Student: A histidine sits between the copper-binding cysteines of our target, the copper chaperone CopZ from Bacillales. How does our minibinder meet it?

Target: MNETLKVQGMSCGHCVNAVESSVGGLQGVSSVKVDLEKGEVAVEYDTSKTSLDKIQETIEDQGYDVV

Starting binder: SPRGIINAKVDEIEAKVRELMEALKDEKDKKGASRQVMKELNARLSALAHFLVGNGFSKSLVDEIDIARNQAMAAEISAFFQ

Predicted structure:
């Protein structure tokens, strides 16, 4: 499954690392790409192992807002 | 030294973040409190990094310290609100 999330609050060098590490660490996530200029996080994941809600929750736990 | 200056300014940010952690220690919504503290940390570190680079500090050095200190502080915040 491929989804692109709109994420607010990502304005810094550390946020790419934080989002990619946390979301990429989830079971079932195979790809995470952060686009700081667009405020987007593109994810590829296995719907039998995780969900879009879990991915959104993980990003929000890092202190960013998924719109 | 440049590294010493950057670390001292991050220490000041961490102290303010720890004050916020203590202020929120009794909140029932632990996840919400942790997210609020993370937002404060992220905002303060981003502003510091931008300021330092704009004043001639090495972007690679600022980024190195910023990434490491954010990661360490994020772990501390997560543990505090468990």
């Amino acid at each position: 499954m491929n989804e692109t999330l709109k994420v607010q609050g990502m304005s810094c060098g550390h946020c790419v690392n934080a989002v990619e590490s946390s979301v990429g660490g989830l079971q079932g996530v195979s790809s995470v790409k952060v686009d700081l200029e667009k405020g987007e996080v593109a994810v590829e994941y296995d719907t039998s192992k995780t969900s879009l809600d879990k991915i959104q929750e993980t990003i929000e736990d890092q202190g960013y807002d998924v719109v | 030294s440049p590294r010493g200056i950057i670390n001292a300014k991050v220490d000041e940010i961490e102290a303010k973040v720890r004050e916020l952690m203590e202020a929120l220690k009794d909140e029932k919504d632990k996840k919400g409190a942790s997210r609020q503290v993370m937002k404060e940390l992220n905002a303060r570190l981003s502003a510091l990094a931008h300021f330092l680079v704009g004043n001639g500090f090495s972007k690679s050095l600022v980024d190195e310290i910023d990434i490491a200190r954010n990661q360490a502080m994020a772990a501390e915040i997560s543990a505090f609100f468990q």

Tutor: That is target H14, contacted by binder N42 on helix 2 and D66, I67 and N70 on helix 3. Binder K31, R35 and K39, on helix 2, form salt bridges with an acidic patch: target E57, E60, D61 and D65. All structures and binding outcomes here are predictions, with no measurements behind them.

Student: What does the binder mutation A74R do in the first round?

Tutor: It is predicted to strengthen binding. Alanine on helix 3 makes no lasting contact, whereas the longer arginine rests against target A18 and hydrogen-bonds to the Q62 backbone. This becomes the parent sequence, the best so far, on which we build and against which we compare.

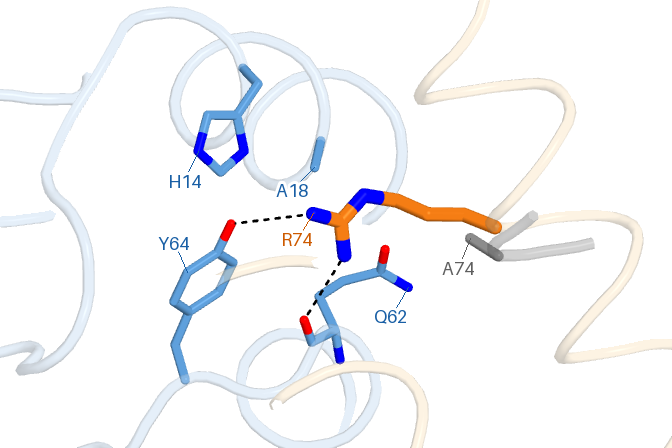
A74R near target H14, A18, Q62 and Y64, with the old side chain gray, the new one orange and target residues blue. Each close-up shows one of several predicted models, with close polar atoms joined by dashes; the text follows the consensus of the predictions, so the two can differ.

Student: What about M38H+N42K?

Tutor: It is predicted to bind far worse. In the parent's helix 2, M38 lies against target Q62, while N42 hydrogen-bonds to target Y64 and the Q62 and G63 backbone. The mutant has no reliable placement, so its contacts cannot explain the loss.

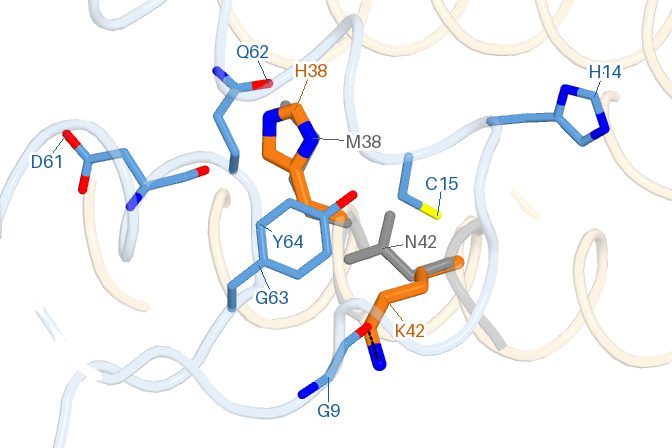
N42K and M38H near target H14, Q62, G63 and Y64.

Student: And K31T+R35E+N70F?

Tutor: That underperforms badly in silico, again with an uncertain pose. Binder positions 31 and 35 lose their positive charge, and glutamate may repel the acidic patch. Phenylalanine also cannot reproduce N70's hydrogen bond to the target H14 backbone.

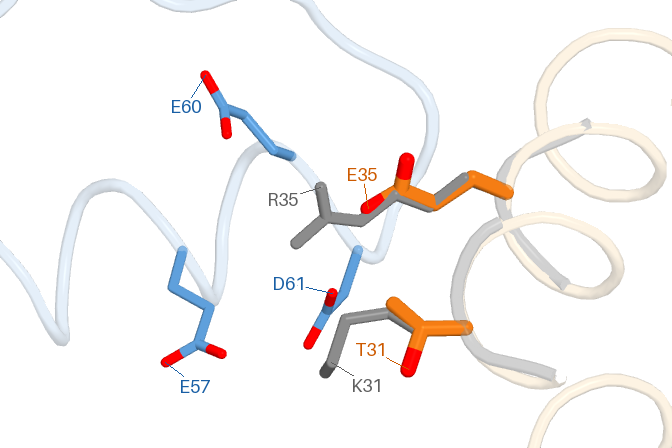
R35E and K31T beside target E57, E60 and D61.

Student: How does R35Y+L45S fare?

Tutor: It is predicted to weaken binding greatly. Tyrosine trades salt bridges with target E60 and D61 for packing against G63 and a hydrogen bond to D65. On the same helix, serine only grazes target H14, where leucine packs. Either loss could matter.

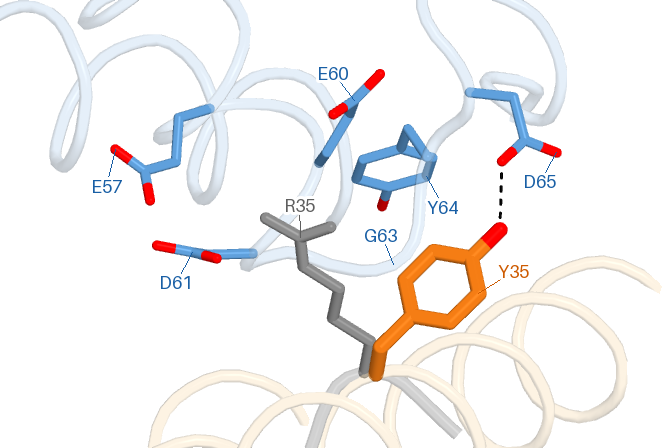
R35Y near target E60, D61, G63 and D65.

Student: What happens with G4S+D66L+R74A?

Tutor: The combination is predicted to be harmless, with no clear gain, so the parent sequence stays. Binder position 4, on helix 1, makes no lasting contact either way. L66 keeps aspartate's packing against target H14 without its backbone hydrogen bond, and A74 gives up target A18 and Q62. Opposing effects may cancel.

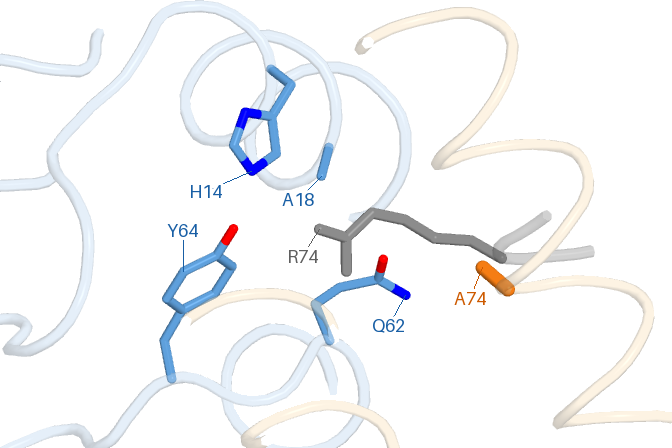
R74A near target H14, A18, Q62 and Y64.

Student: What about R35S+N42I+D66L?

Tutor: It is predicted to be very harmful. The new side chains cannot supply R35's salt bridges or the hydrogen bonds of N42 and D66. That may explain it, but the pose is too uncertain to tell.

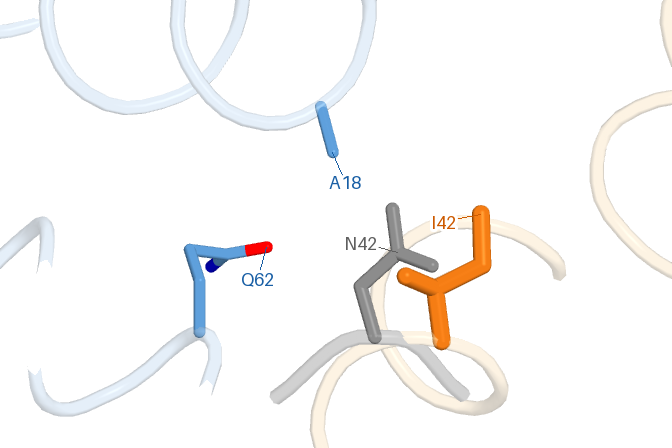
N42I near target A18 and Q62, with the old binder laid onto the new pose.

Student: And H50K+D66L?

Tutor: This pair is predicted to bind better, and both mutations carry forward. Binder position 50, on helix 2, only brushes the loop around target S11 with either residue. L66 packs against target H14, now joined by binder I67 and N70. Binder S46 loses its hydrogen bond to that histidine, while R74 gains one to target Q62. Snugger packing around the histidine ring may explain the gain, though neither mutation is tested alone.

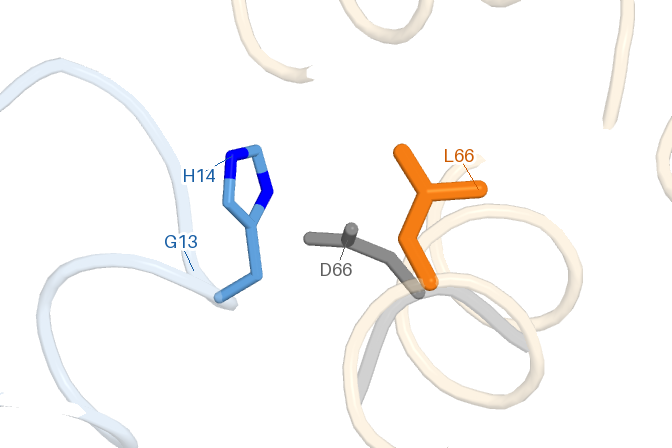
D66L beside target G13 and H14.

Student: What does R74A do by itself?

Tutor: It is predicted to weaken binding sharply. Alanine loses the packing against target A18 and the hydrogen bonds to Q62. Binder N42 and N70 also lose bonds to the backbone of target G63 and H14, so arginine probably steadies the wider interface.

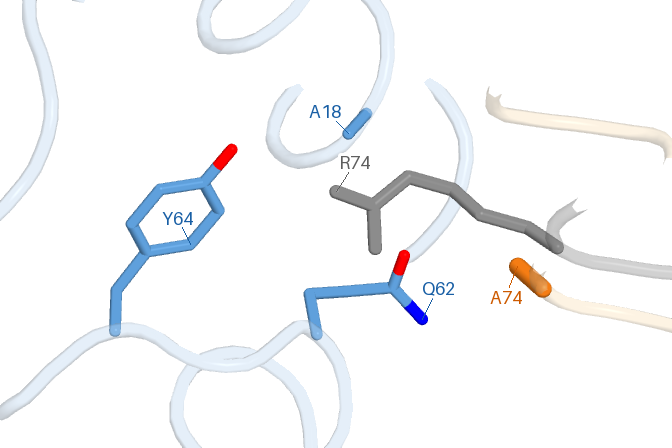
R74A near target A18, Q62 and Y64.

Student: How about M38L+N70H?

Tutor: It underperforms in silico. Leucine still lies against target Q62, and histidine keeps asparagine's contacts with target H14. The cause may be indirect: among other shifts, binder L66 leaves H14 and binder Q71 loses its hydrogen bond to target N17.

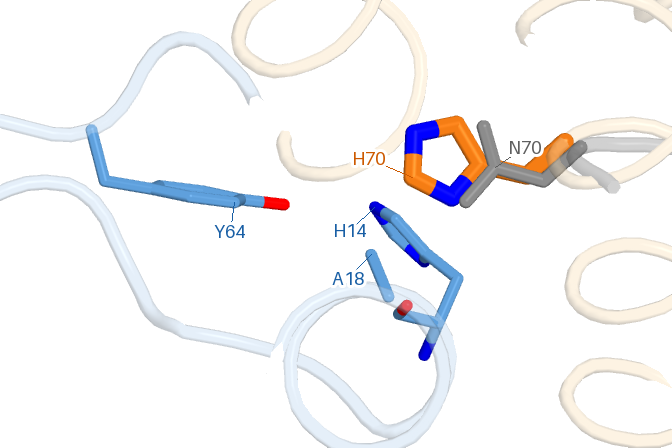
N70H near target H14, A18 and Y64.

Student: And K31Y+K39R+S46L?

Tutor: That is predicted to bind much worse. Tyrosine gives up the salt bridges to target E57 and D61, and binder R35 loses its bridge to E60. Leucine replaces serine's hydrogen bond to target S11 with packing. R39 preserves lysine's contacts, making it the least likely cause.

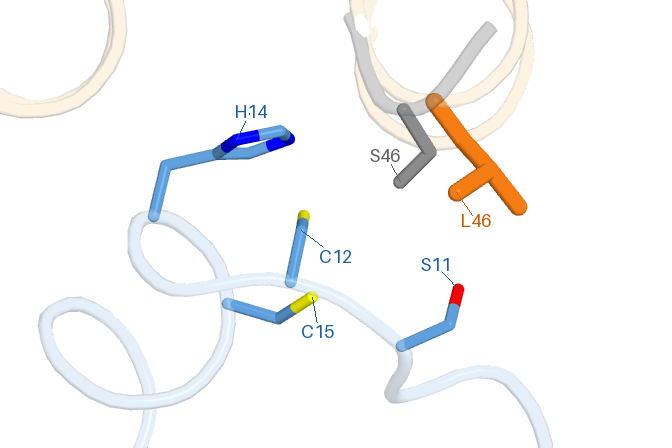
S46L near target S11, C12, H14 and C15.

Student: What does A68S change?

Tutor: It is predicted to leave binding about the same, and is not kept. Neither side chain at this helix 3 position holds a contact with the target.

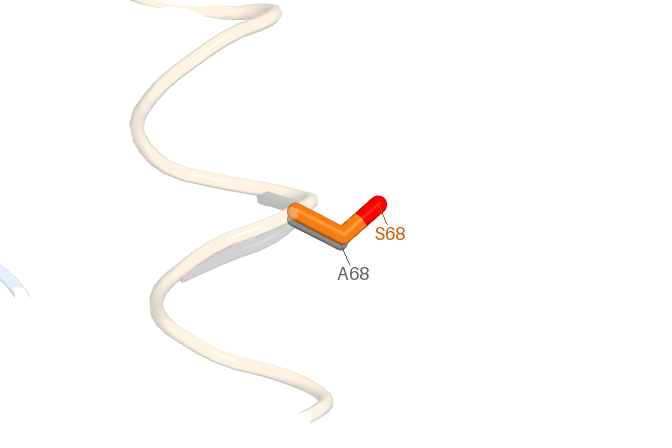
A68S, with no target residue close enough to draw.

Student: How does R35H+N42P+Q71N fare?

Tutor: It underperforms heavily in silico, with no dependable pose to inspect. Mostly neutral histidine is a poor substitute in R35's salt bridges, proline may distort helix 2 while removing N42's hydrogen bonds, and the shorter N71 may not reach target N17.

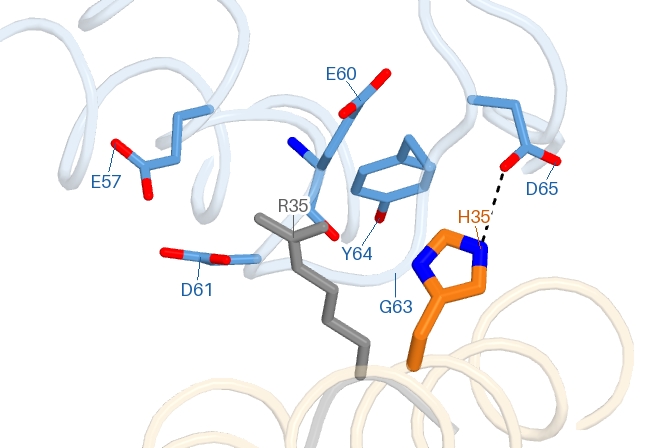
R35H near target E57, E60, D61 and D65.

Student: What about A49L+N70K?

Tutor: The pair is predicted to be very harmful. On helix 2, leucine rests against target C12 as alanine does. Lysine hydrogen-bonds to target H14 and Y64, but loses asparagine's bond to the H14 backbone. Binder N42 and R74 also lose bonds to the backbone of target G63 and Q62, suggesting that the larger side chains disturb the fit.

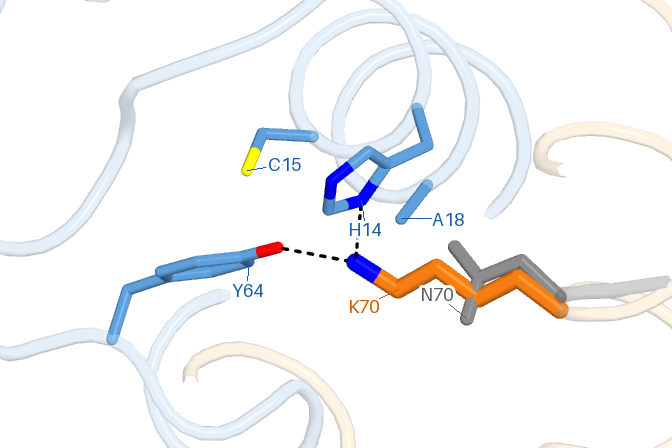
N70K near target H14, C15, A18 and Y64.

Student: And L45V+S46D+A49L?

Tutor: It is predicted to bind worse. Valine still packs against target H14, and aspartate keeps the bond to S11 while adding packing against C12, which L49 now only skims. Binder N42 and N70 again lose bonds to the target backbone, perhaps outweighing a new bond from binder D63 to target H14.

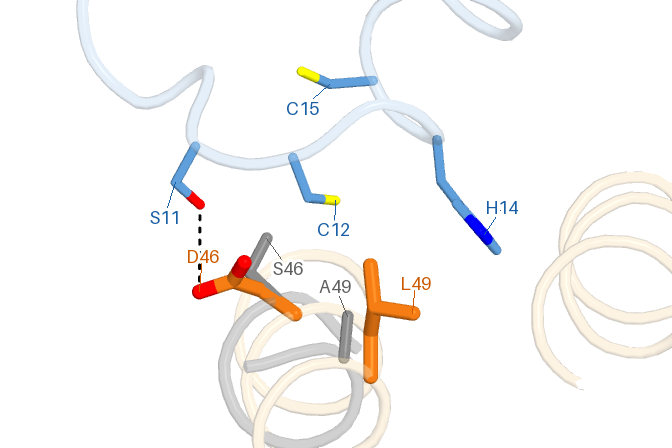
S46D and A49L near target S11, C12, H14 and C15.

Student: What happens with M38L+R74A?

Tutor: It is predicted to weaken binding greatly. Leucine retains the packing against target Q62, but alanine surrenders arginine's contacts with A18 and Q62. R74A alone has a similar effect, so it probably accounts for the loss.

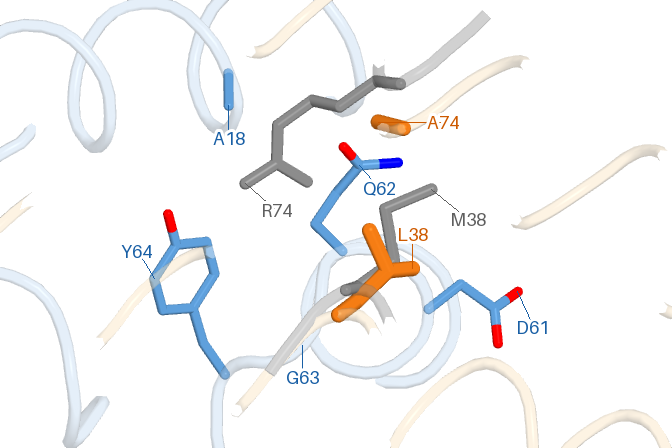
M38L and R74A near target A18, D61, Q62 and Y64.

Student: And K31R+A49S+K50H?

Tutor: This outperforms the parent sequence in silico, and all three mutations are kept. Arginine maintains the salt bridges to target E57 and D61, and serine packs against C12 as alanine does. The restored H50 settles against target C12, which lysine only brushes. That packing may help, but no mutation can be credited separately.

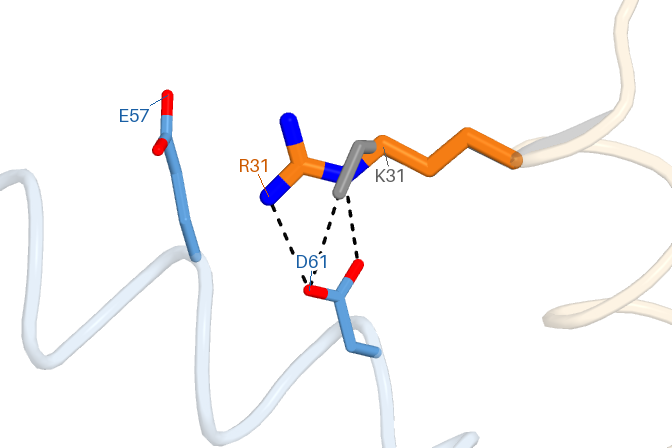
K31R beside target E57 and D61.

Student: Which design is best overall?

Tutor: That one, which carries K31R+A49S+D66L+A74R relative to the starting binder and is predicted to bind far better than it.

Final binder: SPRGIINAKVDEIEAKVRELMEALKDEKDKRGASRQVMKELNARLSALSHFLVGNGFSKSLVDEILIARNQAMRAEISAFFQ

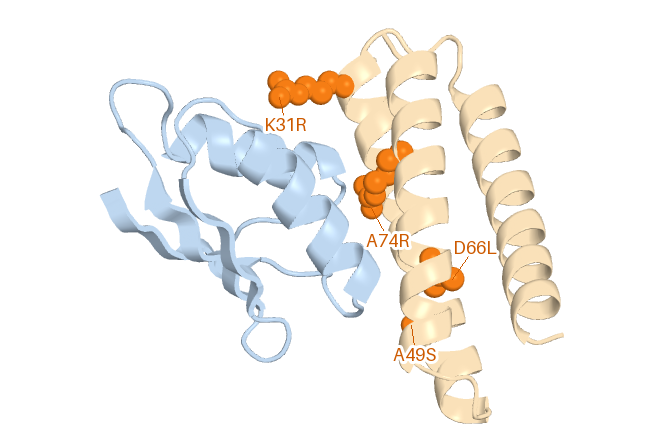
The final complex, with the target pale blue, the binder pale orange and side chains that differ from the start as orange spheres.

Student: So what does this target want from a binder?

Tutor: The predictions favor positive side chains at binder positions 31, 35 and 39, facing the acidic patch. They favor asparagines at 42 and 70 bonding to the target backbone, and hydrophobic L45, L66 and I67 around target H14. Small residues at binder 46 and 49, with H50, suit the loop holding target S11 and C12. The clearest case is binder R74, reaching target A18 and Q62, because it is tested alone in both directions.

The predictions argue against removing that arginine, losing the charge at 31 or 35, replacing either asparagine, or putting bulk at 46 or 49. Apart from R74, those warnings come from combined mutations, so each position's share remains uncertain.